A binder at this site had to cover a chemically mixed surface, where carboxylates that are costly to strip of water lie among hydrocarbon side chains on helices, next to a polar N-terminal tail. The target was a DUF2789 domain-containing protein from Pseudomonadota, and the binder was a nanobody. Nothing was measured: all structures and outcomes were computed predictions.

Target sequence: METTGYHTLNDLFAQLGLSSEDAAIHEFLITHYLHRHEKLSSASFWSEGQRDFLRSAIEEDSDWCVAVDELDTLLRH

Starting nanobody: QVQLQESGGGLVQAGGSLRLSCTTSGFVPILYAVSWFRQAPGEEREFVGAIRGHDGRTDYADSVKGRFTISRDNAKNTFYLQMNSLKTEDTAVYYCAKGRGVYLSSSRELYDYWGQGTQVTVSS

The two are predicted to dock like this:
């Protein structure tokens, strides 16, 4: 039973309007990265709506926090 | 569809070694943690250790630290549990499991797919 109260990375990609299958997520991670000082929510490759969602998810201590942290980690390779 | 299949279990004398394999399909391993749990008769599943897909970082239960090592072979979609210095207390069915994400966790609730298990029996 998956009732932990937080969203997956796949859920996050769907919420951002992106293809959310593992292969699509992997391809996104190959083609995008965050520089050492770059904030996740301010990266240039997001649309304005995507940035707004990410900023809100970070600031509001939401059920998205695990997925957002995973995305940040994976993009800083 | 996500599948995990354990193999390599068997009978081994105390002090001996055994390597378990977990062959996986249906997910992209760098996006997830893979863990090993074990269950002795009449007990709940107990965390053994886990490996983080994207960088290979590991974590282990205190009872197995220094004796057990988790590794992976990305070319074969296979994860391994190397068990050394085995004790009779290590007797259990061993399971591998896929995490819901990349975080290393000892909580079985954060693992959404499980293998069928492989029996390890350590005789004195």
């Amino acid at each position: 039973m998956e009732t932990t109260g937080y969203h997956t990375l796949n859920d996050l990609f769907a919420q951002l309007g992106l293809s959310s299958e593992d292969a699509a997520i992997h391809e996104f991670l190959i083609t995008h990265y965050l520089h050492r000082h770059e904030k996740l929510s301010s990266a240039s490759f997001w649309s304005e709506g995507q940035r707004d969602f990410l900023r809100s998810a970070i600031e509001e201590d939401s059920d998205w926090c695990v997925a957002v942290d995973e995305l940040d980690t994976l993009l800083r390779h | 569809q996500v599948q995990l299949q354990e193999s390599g279990g068997g009978l081994v004398q105390a002090g001996g070694s055994l390597r378990l394999s977990c062959t996986t399909s249906g997910f992209v391993p760098i996006l997830y943690a893979v863990s090993w749990f074990r269950q002795a008769p009449g007990e709940e599943r107990e965390f053994v250790g886990a490996i983080r897909g994207h960088d290979g970082r590991t974590d282990y239960a205190d009872s197995v630290k220094g004796r057990f090592t988790i590794s992976r072979d990305n070319a074969k979609n296979t994860f391994y549990l190397q068990m050394n210095s085995l004790k009779t207390e290590d007797t259990a069915v061993y399971y591998c499991a896929k995490g819901r994400g990349v975080y290393l966790s000892s909580s079985r609730e954060l693992y959404d797919y499980w293998g069928q298990g492989t029996q390890v029996t350590v005789s004195s």

Numbering runs sequentially along each chain, without an antibody scheme. Each round was compared with its parent, the best design at that point.

In round 1, the model expected binding to fall sharply with V28N+D112K. In the parent, CDR1 residue V28 lay against target D22 and H26 and made a backbone hydrogen bond to D22, while D112 in CDR3 had no lasting target contact. The variant could not be placed reliably. Losing the valine's packing was a plausible cause, but the two changes were not separated.

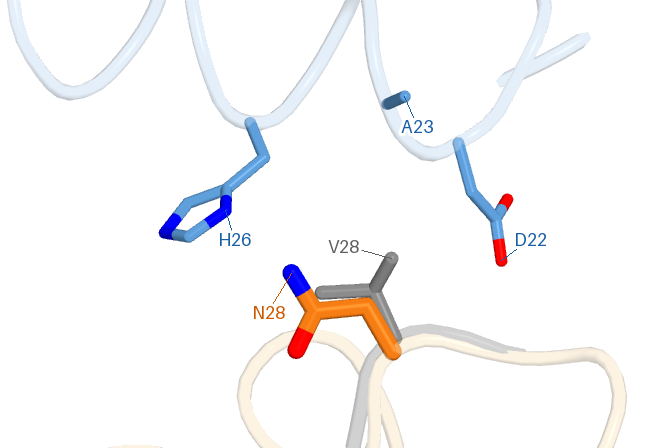
V28N overlaid on the parent's pose near target D22, A23 and H26, with the old side chain gray, the new one orange and target residues blue. Only one of the repeated predictions is pictured each time, with dashes for its possible hydrogen bonds; the text counts only contacts that most of the models share.

In round 2, Y103D seemed to disfavor complex formation in the prediction. This CDR3 position only grazed target E70, as either tyrosine or aspartate. A new carboxylate beside that glutamate may have been repelled, though the contacts themselves showed little difference.

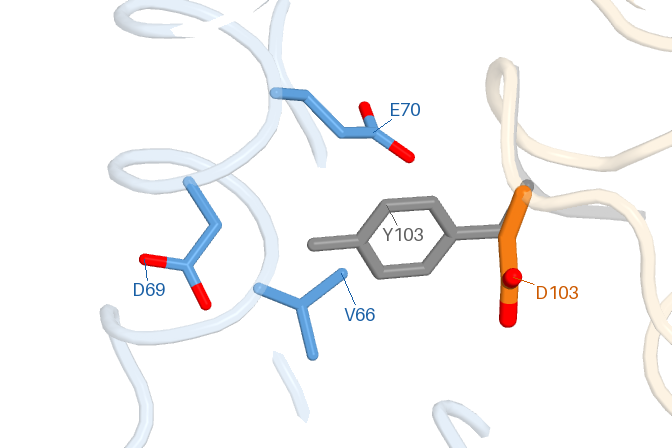
Y103D with target V66, D69 and E70.

For predicted binding, F27S in round 3 was highly detrimental. F27 in CDR1 had merely brushed target D22, yet with serine the model found no dependable binding mode. So slight a contact did not explain the loss; the ring may have supported the shape of the loop.

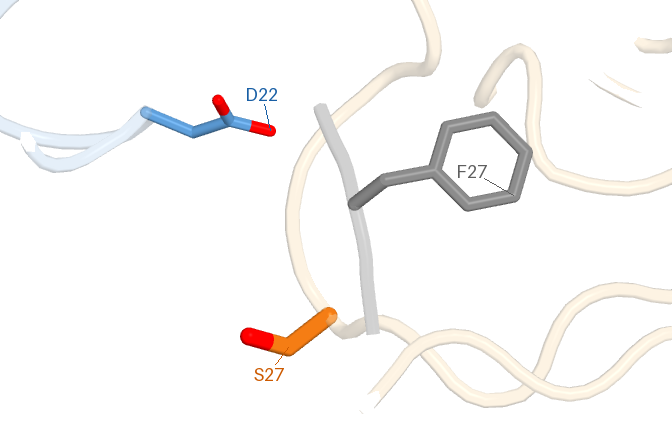
F27S overlaid on the parent's pose beside target D22.

For L31R in round 4, binding was expected to drop steeply. L31 in CDR1 had rested against target D22 and I25, and the arginine variant had no well-defined placement. Although an acid lay nearby, a long, charged side chain apparently could not replace the leucine's nonpolar packing.

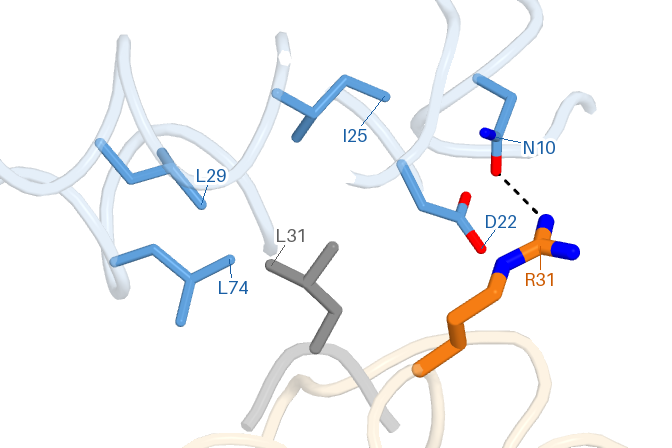
L31R with target N10, D22, I25, L29 and L74.

Relative to the parent, L31G in round 5 appeared to disfavor the modelled complex strongly. Glycine left no side chain to meet target D22 and I25, and the nanobody's position became uncertain. Both lost packing and a looser backbone could have contributed.

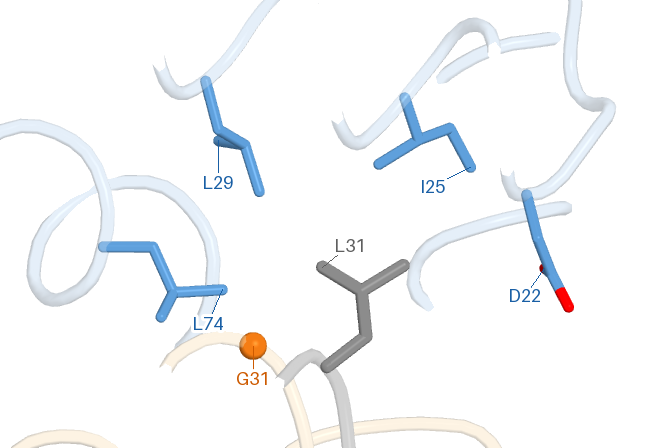
L31G with target D22, I25, L29 and L74.

Round 6 tried L31F, which was very damaging to predicted binding. Phenylalanine kept the position hydrophobic but gave no trustworthy complex. Taken with arginine and glycine, this suggested that the space by target D22 and I25 required leucine's size and shape as well as its nonpolar character.

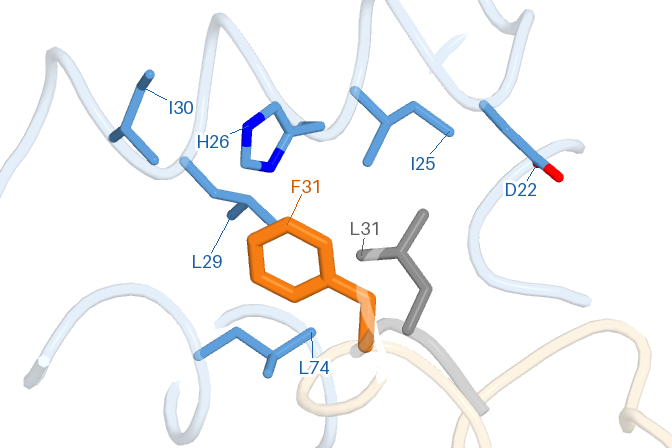
L31F with target D22, I25, H26, L29, I30 and L74.

With G101A+Y103T in round 7, the model expected a large fall in binding. Both CDR3 residues had been in marginal contact with target E70, and the variant's placement was unresolved. Alanine may have restricted the backbone, or threonine may have been a poor substitute for the ring; neither change was tested alone.

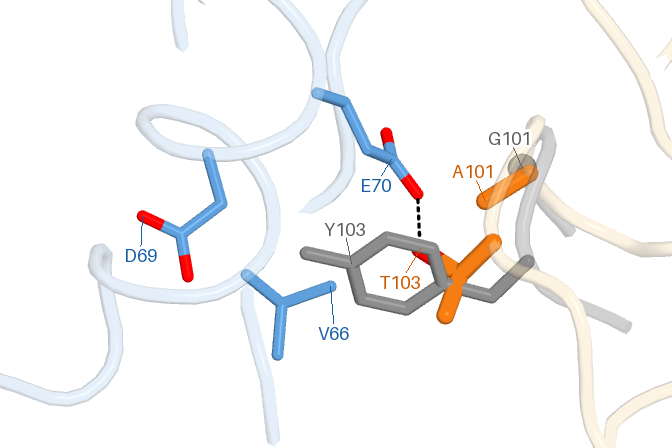
G101A+Y103T with target V66, D69 and E70.

In round 8, R100E seemed to work against formation of the predicted complex. R100 in CDR3 had only skimmed target Y6 and T8, and no reliable arrangement emerged with glutamate. Reversing a positive charge near an acidic target could have been unfavorable, but those light contacts did not establish a cause.

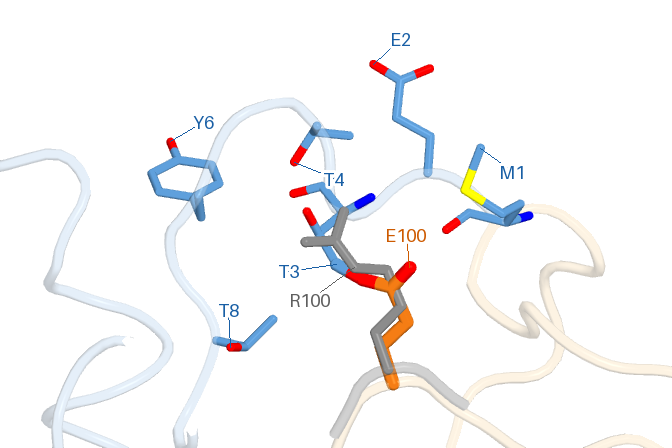
R100E with target M1, E2, T3, T4, Y6 and T8.

As far as predicted binding went, I30W in round 9 was highly beneficial. The binder's isoleucine in CDR1 had packed only against target H26, whereas tryptophan reached target H26, L29, I30, L74 and H77. The broad indole ring probably buried a hydrophobic patch that the smaller side chain had left open. This variant became the parent.

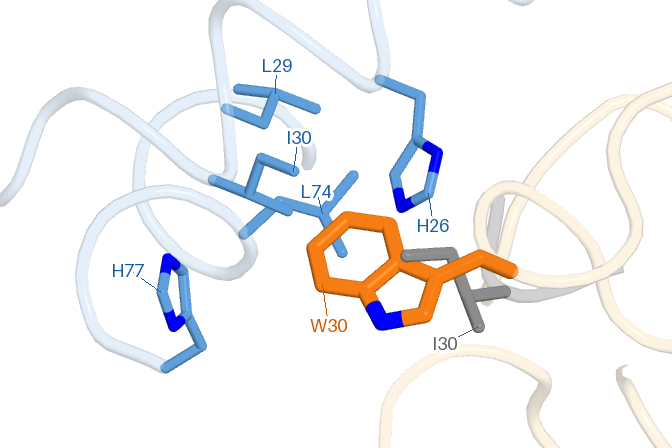
Binder I30W with target H26, L29, I30, L74 and H77.

For Y32D in round 10, the model expected much weaker binding. Y32 in CDR1 had hydrogen-bonded to target N10 and D22 while lying against D22. Aspartate gave no credible docking, plausibly because it removed both the ring and the hydroxyl donor and brought a negative charge toward target D22.

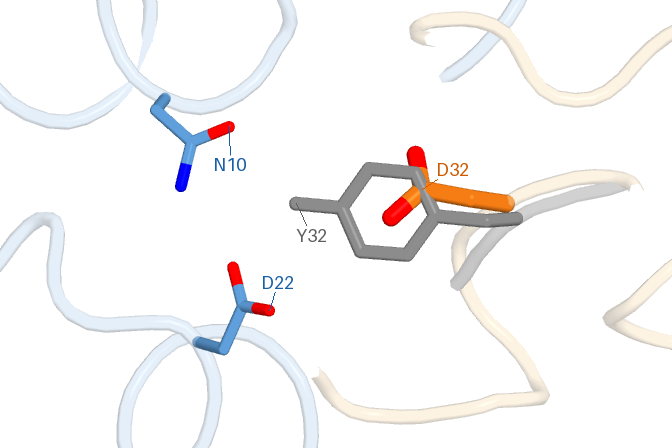
Y32D overlaid on the parent's pose near target N10 and D22.

Compared with the parent, V102I in round 11 appeared to favor the modelled complex. This CDR3 residue kept its backbone hydrogen bond to target E70 and its packing against E70 and L74, and now also reached target T73. The extra carbon likely filled some space along the helix without disturbing the backbone. V102I was carried forward with I30W.

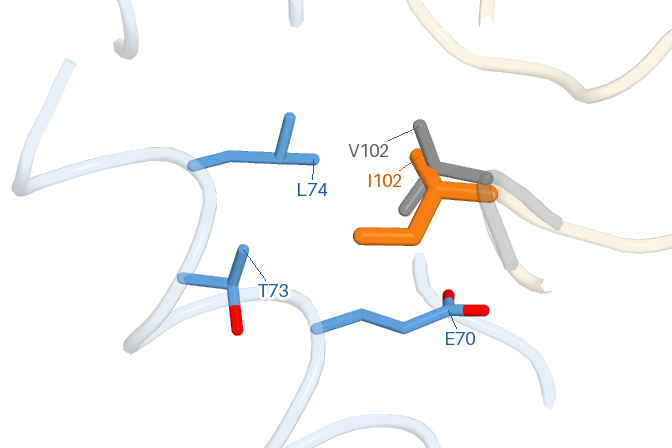
V102I with target E70, T73 and L74.

In round 12, L31D was severely detrimental to computed binding. The parent's leucine still sat against target D22 and I25, while the variant could not be positioned with any certainty. Aspartate, like the earlier replacements, presumably failed to reproduce the leucine's fit, and repulsion from target D22 may have added to the cost.

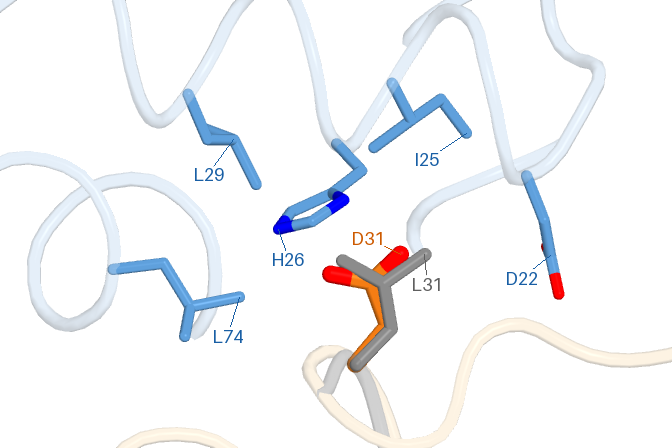
L31D overlaid on the parent's pose near target D22, I25, H26, L29 and L74.

For P29I+L110E in round 13, the model expected binding to rise. Position 29 in CDR1 made no persistent target contact before or after. In CDR3, L110 had lain along target E2, T3 and T4; glutamate kept the packing with E2 and T3 and added hydrogen bonds to T3, including its backbone. A polar partner may have suited the tail better, but an effect of P29I on loop shape could not be excluded. Both changes entered the parent.

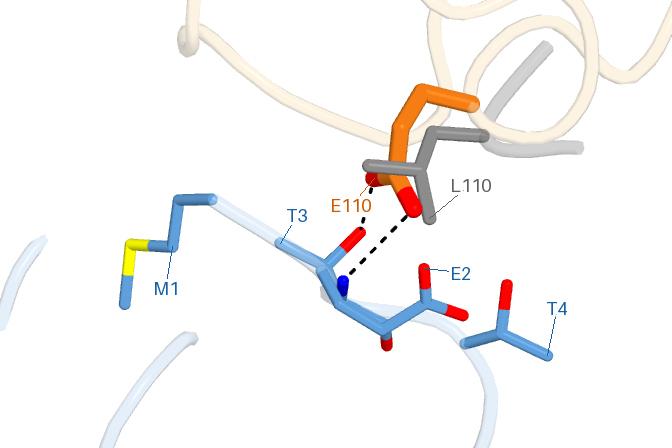
L110E with target M1, E2, T3 and T4.

In round 14, F27K seemed to weigh heavily against complex formation in the model. The binder's F27 again had only a glancing contact with target D22, and lysine left the binding mode undetermined despite its complementary charge. As with serine, the result hinted at a structural role for the phenylalanine.

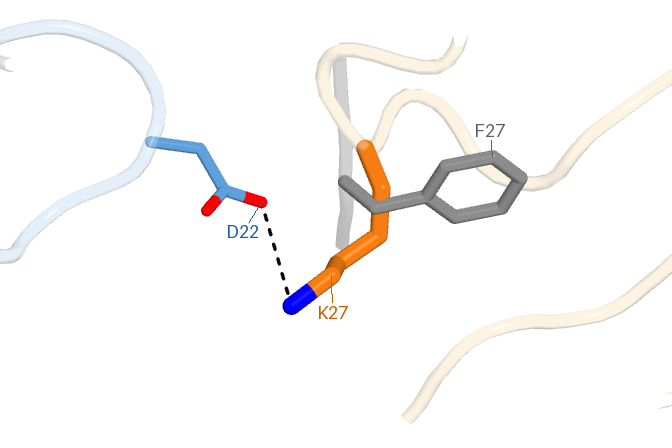
F27K beside target D22.

In terms of predicted binding, W30T in round 15 was detrimental. The tryptophan had covered target H26, L29, I30 and L74, whereas threonine scarcely reached H26 and L74. Binder E110 gained a hydrogen bond to target T4, which apparently did not make up for the uncovered patch. Tryptophan was retained.

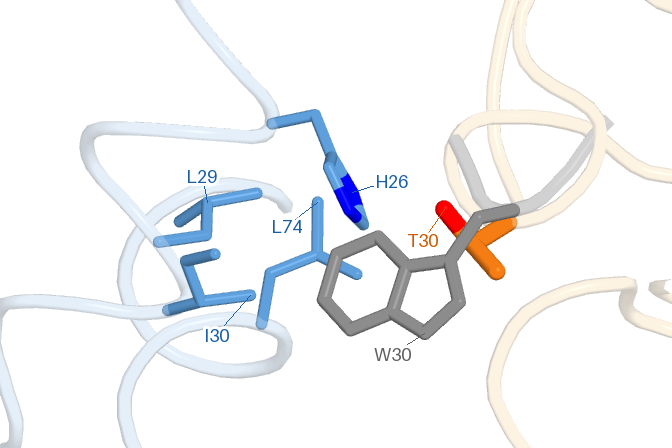
W30T with target H26, L29, I30 and L74.

With H54Q in round 16, binding was predicted to fall a long way. H54 in CDR2 had leaned on target L74, and glutamine held no consistent contact with the target. The flat imidazole probably offered the leucine a packing surface that a flexible amide could not.

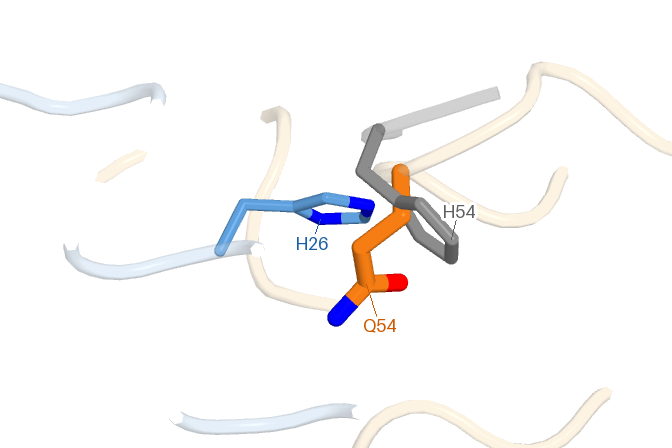
H54Q near target H26, with the parent overlaid on the variant's pose.

Relative to the parent, V28K in round 17 appeared to disfavor the predicted complex greatly. V28 had supplied a backbone hydrogen bond to target D22 and packing against D22 and H26; with lysine, no convincing complex formed. A compact, branched side chain may have been needed to seat this stretch of backbone, a reading also consistent with the asparagine variant in round 1.

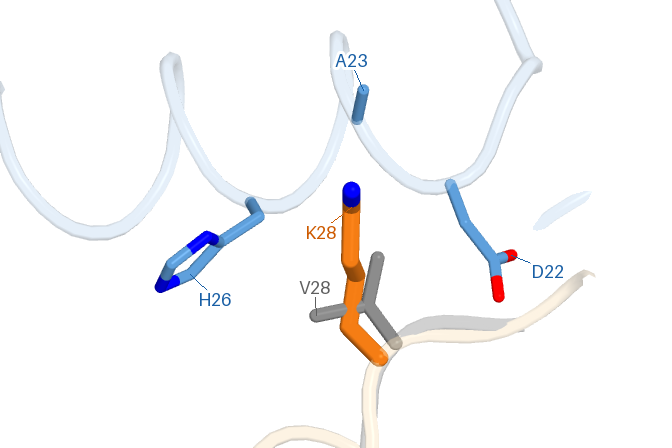
V28K overlaid on the parent's pose near target D22, A23 and H26.

The best design overall carried P29I+I30W+V102I+L110E. It was predicted to bind far better than the starting nanobody, and its interface was modelled with confidence.

Final nanobody: QVQLQESGGGLVQAGGSLRLSCTTSGFVIWLYAVSWFRQAPGEEREFVGAIRGHDGRTDYADSVKGRFTISRDNAKNTFYLQMNSLKTEDTAVYYCAKGRGIYLSSSREEYDYWGQGTQVTVSS

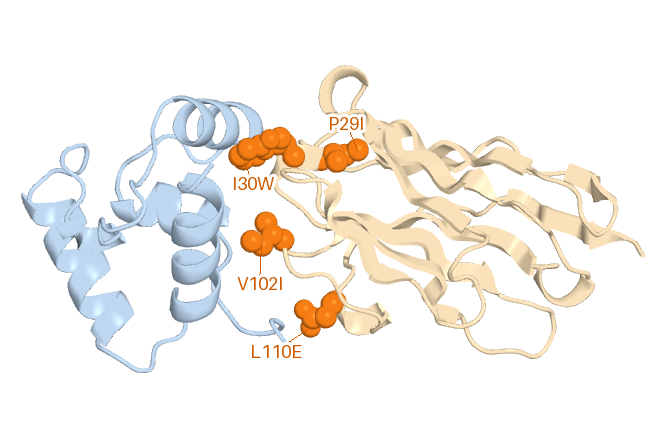
The whole final complex, with the target pale blue, the binder pale orange and side chains that differ from the start as orange spheres.

The predictions favored a binder whose CDR1 fitted closely around target D22: compact V28 with its backbone hydrogen bond, L31 reaching target I25, and Y32 as an aromatic hydrogen-bond donor. They also favored a large aromatic at binder position 30, spanning target H26, L29, I30 and L74, with the binder's H54 ring and aliphatic I102 meeting the same L74. In the final model, binder Y103 lay against target M1, T3, V66 and E70 and hydrogen-bonded to D69. Binder E110 offered hydrogen-bond acceptors to target T3, although its benefit was seen only together with P29I.

The model disfavored shrinking binder W30, replacing H54 with glutamine, and every replacement tried for L31. Positive charges at binder positions 27, 28 and 31 fared badly despite the nearby acid, and new acids at 31, 32, 100 and 103 also lost ground. Light contact did not make a position free to change, as binder F27 and R100 showed. Overall, the predictions favored keeping those residues and the hydrogen bonds to target D22 and E70 while extending nonpolar contact across the helices.